# Shaping a minibinder for an archaeal M67 peptidase

The target is an M67 family peptidase from a Nitrososphaeria archaeon, possibly a single domain: MVLKIKNEDLKKIINHCLESSPEECCGLLIGKKIQHEVIIERVKITKNIYPYDKRVGYVVDPLEYLEAEKEAEKEGLEVVGVYHSHIGSQPSPSMRDLEQAIPGYIYLILSVSYNLTFRAWIIEEEKKTFREEKIEII

Our starting binder has 63 residues: QLLPPDEMTIEEFVEFAYEVLAENDGSSEEAKKKVREFMAGYELERDSETGELYLRKIKEAQQ

The site follows a target helix from Asn7 to Glu19 and extends to Ser21, the stretch from Val112 to Phe118, and Ile135 and Ile137. The binder meets it with two helices and two strands. All structures and binding effects here are computed, and only experiments could confirm them.

Each design modifies the best so far, which we call the template. Mutations are always in the binder, and the residues they touch are the target's.

## The helices and the first strand

We begin with Glu11→Gln + Tyr18→Phe + Tyr42→Phe. Glu11 hydrogen-bonds to target Asn115, Tyr18 to Ser21 and Ser113, and Tyr42, through its backbone, to Lys11. Computed binding goes up, making this our template. Only the backbone bond survives, but Phe18 rests against target Leu18, Ser21 and Val112. That patch may prefer a nonpolar ring, though no mutation is tested alone.

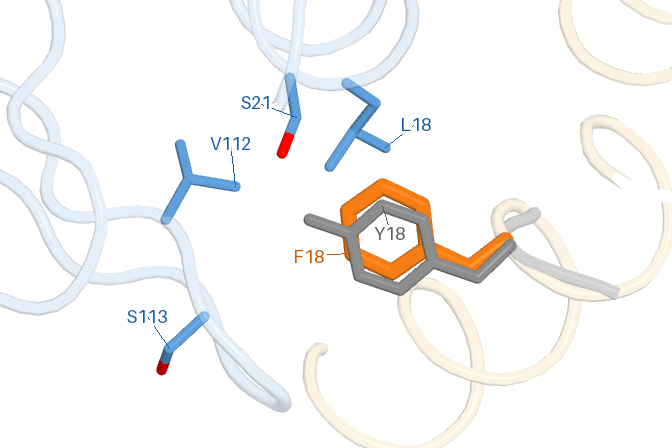
Tyr18→Phe beside target Leu18, Ser21 and Val112, with the old side chain gray, the new orange and the target blue. In every panel, a dashed line is a polar contact in that particular model; some don't hold up in repeat predictions, and the text doesn't count them.

Next comes Phe13→Leu + Glu43→Asp. Phe13 lies against target Leu18, and Glu43 against Asn7. Computed binding goes down sharply. Asp43 still reaches Asn7, but Leu13 only grazes Ile14, so lost cover over target Leu18 is the likelier cause.

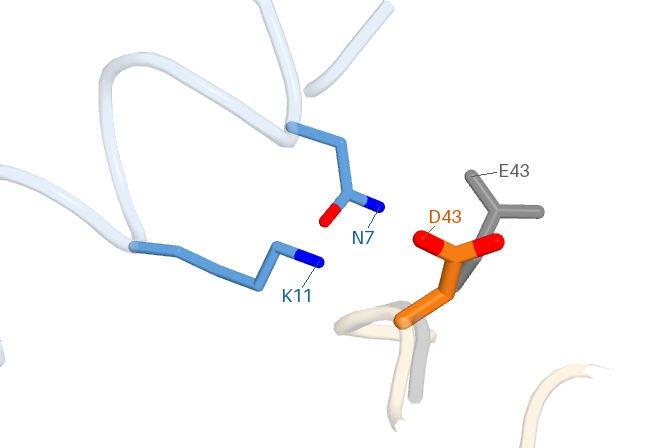
Glu43→Asp near target Asn7 and Lys11.

Consider Ala40→Val + Leu44→Tyr. Ala40 brushes target Lys11, while Leu44 contacts Leu10, Lys11 and Ile14 and makes a backbone hydrogen bond to Asn7. The pair is predicted to impair binding severely. No reliable bound structure emerges, and perhaps the larger side chains crowd the target helix.

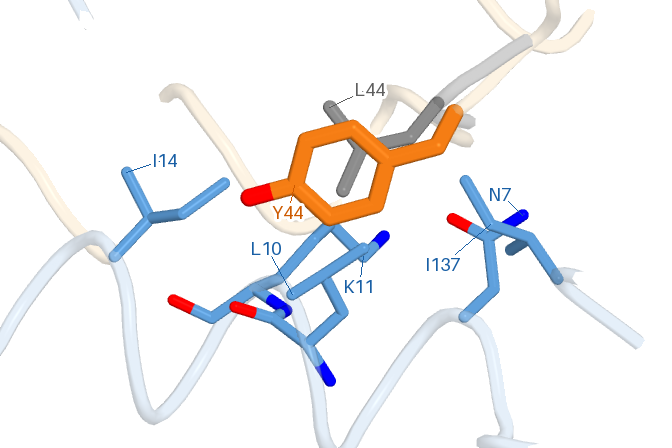
Leu44→Tyr laid onto the template's pose, near target Leu10 and Ile14.

Now take Ile10→His + Phe18→Tyr + Phe42→Asp. Ile10 skims target Asn115 and Leu116, Phe18 covers the Val112 patch, and Phe42's backbone bonds to Lys11. Computed binding goes far down, leaving the binder's placement uncertain. The starting design accommodates Tyr18, so suspicion falls on the other two, which replace hydrophobic side chains with polar ones.

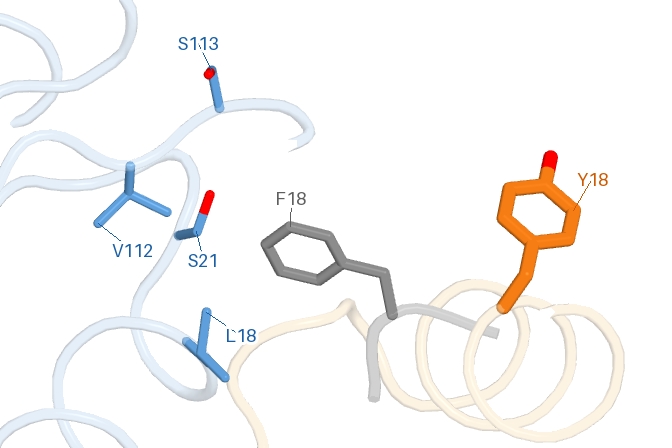
Phe18→Tyr overlaid on the template's pose, near target Ser21 and Ser113.

## The strands and their helical neighbours

In Leu53→Tyr + Glu60→Gly, the leucine touches target Phe118 from the second strand, while the glutamate sits in a loop without a steady partner. This is predicted to improve binding, and it becomes the template. Tyr53 spans target Phe118 and Ile137. Elsewhere, binder Ile10 settles against Leu116 and Gln11 gains a backbone bond to Asn115. The ring's longer reach plausibly helps, although Gly60 could contribute.

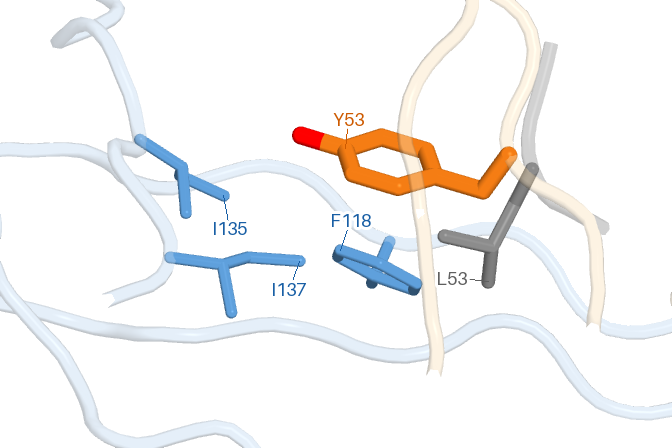
Leu53→Tyr beside target Phe118, Ile135 and Ile137.

What about Asp25→Pro + Leu44→Val? Asp25, in a loop, has no lasting contact, and Leu44 sits against target Leu10 and Ile14. Computed binding is about unchanged, so the template stays. Val44 keeps Asn7 and Leu10 and trades Ile14 for Ile137, suggesting that a smaller branched hydrophobe also fits.

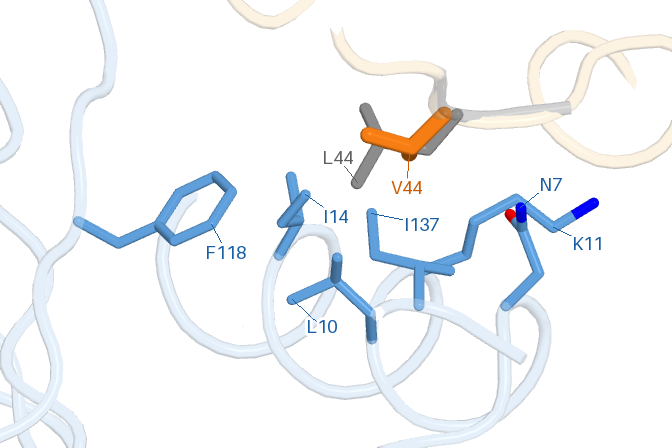
Leu44→Val among target Leu10, Ile14 and Ile137.

Leu21→Met + Met39→Leu changes a light contact with target Leu18 and Glu19, and a firmer one with Lys11 and Ile14. Predicted binding holds level, and neither mutation is kept. Met21 engages its neighbours more fully while Leu39 loses Ile14, so the effects may cancel.

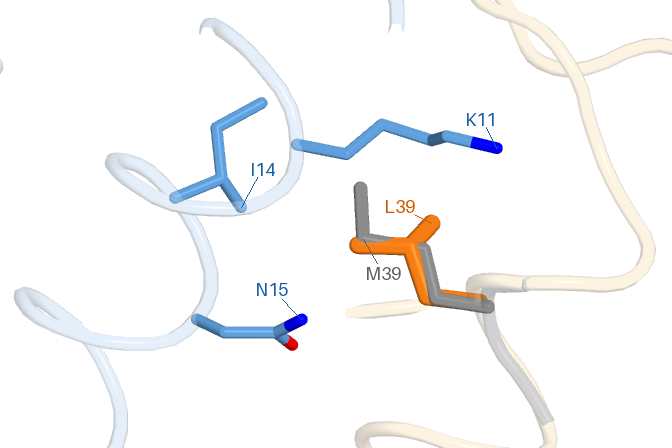
Met39→Leu near target Lys11, Ile14 and Asn15.

Phe18→Leu + Tyr53→Leu replaces the rings facing target Val112 and Phe118, respectively. Computed binding goes down. Binder Leu18 retains only target Leu18, Leu53 misses Ile137, and the first helix loses contacts with target Tyr114 through Leu116, despite a gain at binder Leu21. The leucines probably cover these patches less fully.

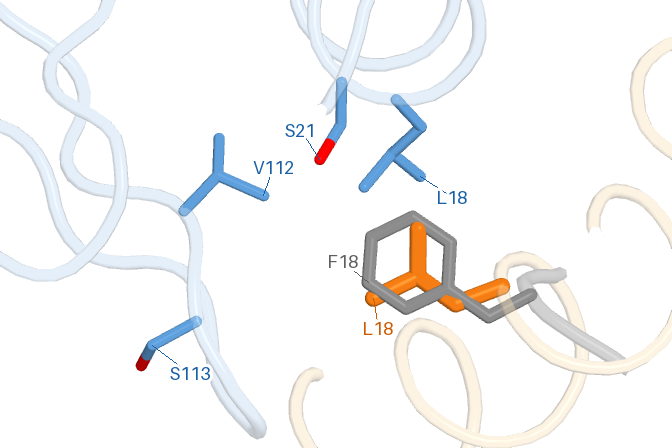
Phe18→Leu beside target Leu18, Ser21 and Val112.

With Val35→Ala + Tyr53→Glu, we alter a residue grazing target Asn15 and the ring on Phe118 and Ile137. This is predicted to impair binding greatly, and the complex cannot be placed confidently. A charge against that hydrophobic pair is a likely cost, and alanine might also loosen the binder's fold.

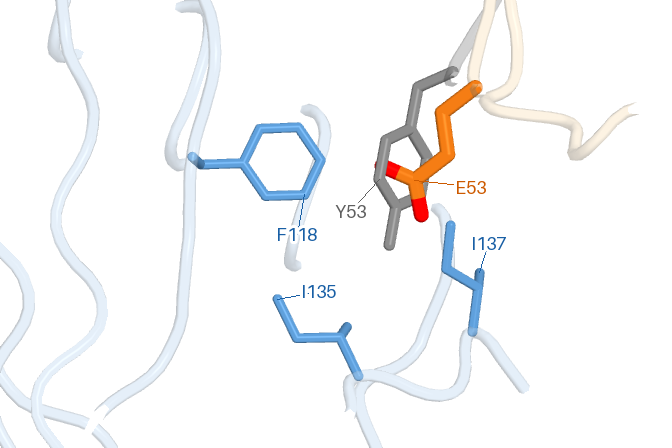
Tyr53→Glu laid onto the template's pose, near target Phe118 and Ile137.

## Along the target helix

Val14→Ala + Lys32→Arg involves both binder helices. Val14 nestles among target Leu18, Tyr114 and Asn115, and Lys32 meets Glu19. Computed binding goes down steeply. Arg32 retains Glu19, but Ala14 scarcely reaches the target, and binder Gln11 loses its backbone bond. An underfilled space at position 14 seems the best explanation.

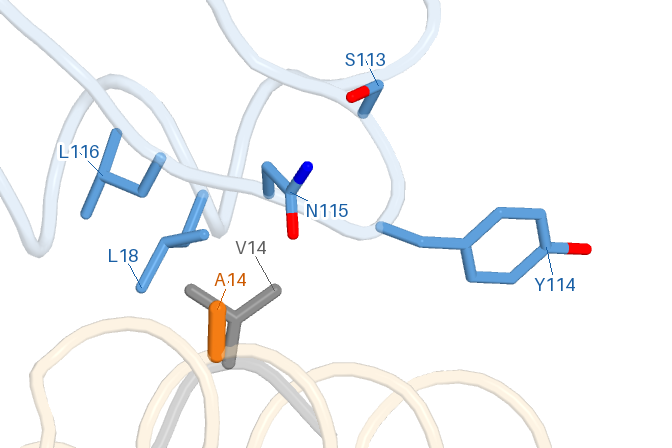
Val14→Ala among target Leu18, Tyr114 and Asn115.

Then we have Ala17→Ser + Glu43→Asp + Leu44→Gly. Ala17 brushes target Leu18, Glu43 touches Asn7, and Leu44 covers Leu10 and Ile14. Predicted binding falls heavily, with no dependable structure to inspect. Glycine removes a hydrophobic side chain and may slacken the strand, though Asp43 has accompanied a large loss before.

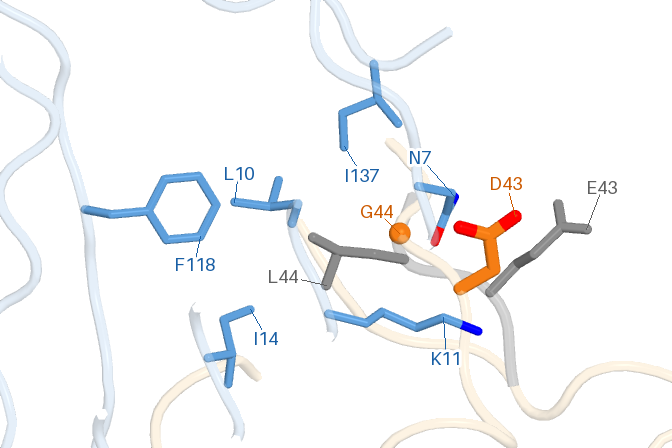
Leu44→Gly + Glu43→Asp overlaid on the template's pose, near target Asn7, Leu10 and Ile14.

Lys32→Phe + Ala40→Pro + Leu44→Met changes the residues beside target Glu19, Lys11 and Leu10, respectively. The combination is predicted to impair binding strongly. There are no trustworthy contacts to explain it, but proline could disrupt the second helix.

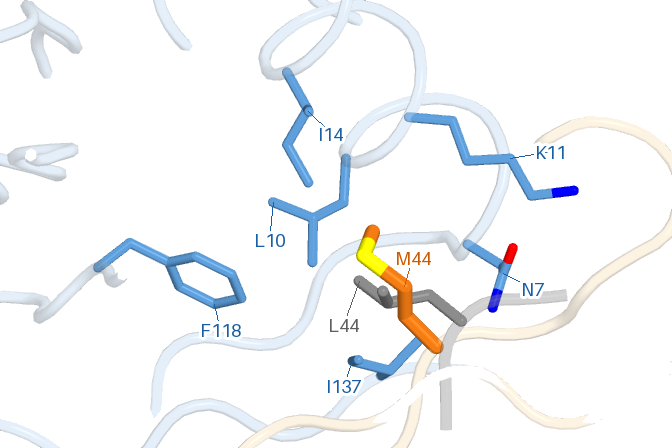
Leu44→Met near target Leu10, Ile14 and Ile137.

Turn to Arg36→His + Glu43→Met + Tyr53→Leu. Arg36 touches target Asn15 and forms a salt bridge with Glu19, Glu43 meets Asn7, and Tyr53 spans Phe118 and Ile137. Computed binding goes far down. Met43 keeps Asn7, but His36 offers Glu19 only a hydrogen bond, and Leu53 loses Ile137. The missing charge pair probably matters.

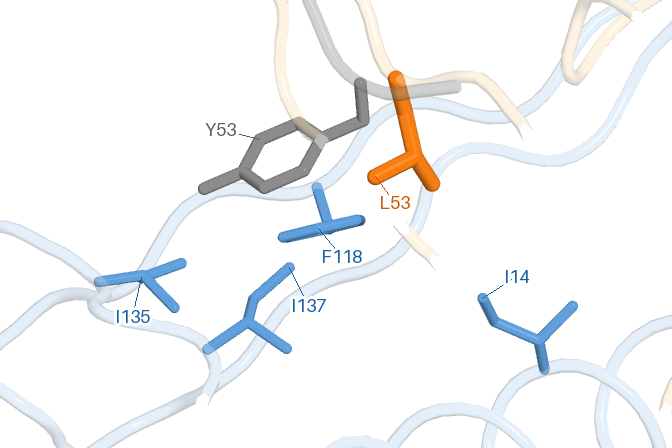
Tyr53→Leu beside target Phe118 and Ile137.

Ala17→Glu + Arg36→Lys + Glu43→Leu revisits that salt bridge, along with the residues near target Leu18 and Asn7. Computed binding drops greatly, and no convincing pose appears. Lysine preserves the charge, so glutamate beside hydrophobic target Leu18 is a reasonable suspect, though arginine's reach may count too.

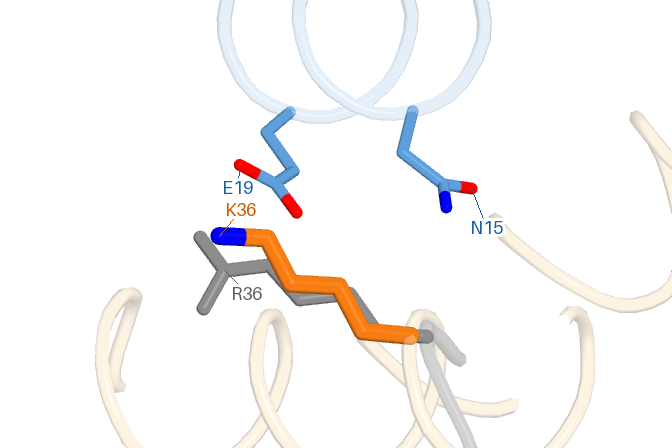
Arg36→Lys laid onto the template's pose, near target Asn15 and Glu19.

In Phe13→Leu + Arg36→Asn + Met39→Gln, Phe13 starts against target Leu18, Arg36 against Asn15 and Glu19, and Met39 against Lys11 and Ile14. These mutations are predicted to impair binding severely. Both new amides hydrogen-bond to Asn15, and Gln39 adds a backbone bond to Lys11. Those bonds apparently cannot repay the lost salt bridge and hydrophobic packing.

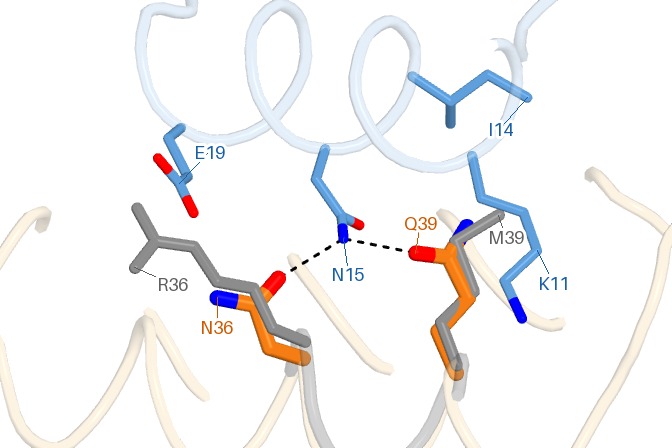
Met39→Gln + Arg36→Asn along target Lys11, Ile14, Asn15 and Glu19.

## The middle of the site and its flanks

Now consider Met39→Leu + Phe42→Tyr + Tyr53→Leu. Met39 contacts target Lys11 and Ile14, Phe42's backbone bonds to Lys11, and Tyr53 covers Phe118 and Ile137. Computed binding is essentially unchanged, and we keep the template. Binder positions 39 and 44 lose Ile14, but this time Leu53 reaches Ile137, and binder Arg46 bonds to the backbone of target Ile135, possibly compensating.

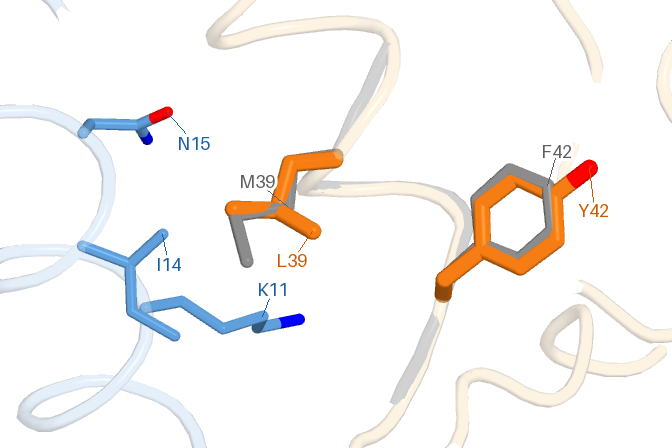
Met39→Leu + Phe42→Tyr near target Lys11, Ile14 and Asn15.

Phe18→Leu + Met39→Val changes the ring on target Leu18, Ser21 and Val112, and the chain across Lys11 and Ile14. Computed binding goes down sharply. Both replacements make only glancing contact, suggesting they are too short to fill their patches.

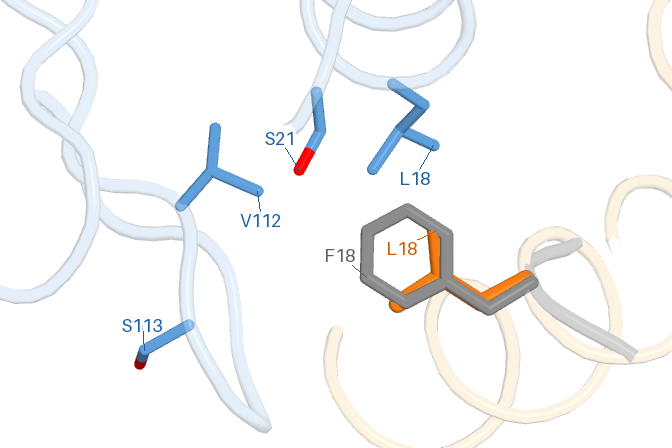
Phe18→Leu near target Leu18, Val112 and Ser113.

## What the interface asks for

The best design carries Glu11→Gln + Tyr18→Phe + Tyr42→Phe + Leu53→Tyr + Glu60→Gly and is predicted to bind far better than the start, with a confidently modelled interface.

Its sequence is: QLLPPDEMTIQEFVEFAFEVLAENDGSSEEAKKKVREFMAGFELERDSETGEYYLRKIKGAQQ

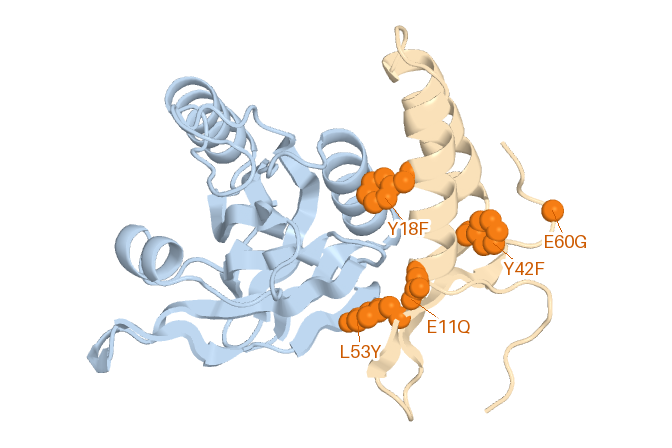
The final complex, with the target pale blue, the binder pale orange and the changed side chains as orange spheres.

The predictions favor substantial hydrophobic cover around target Leu18, supplied by binder Phe13, Val14 and Phe18. On the second helix, they favor Arg36 opposite target Glu19 and methionine or leucine at 39. On the strands, they favor backbone bonds from 42 and 44 to target Lys11 and Asn7, leucine or valine at 44, and a side chain at 53 that spans target Phe118 and Ile137, which tyrosine does more consistently than leucine.

They disfavor shrinking the first helix's hydrophobic contacts, trading packing and the salt bridge for hydrogen bonds, placing acids at binder 17, 42 or 53, and putting proline in the second helix or glycine or tyrosine at 44. Because every design combines mutations, each preference remains an inference.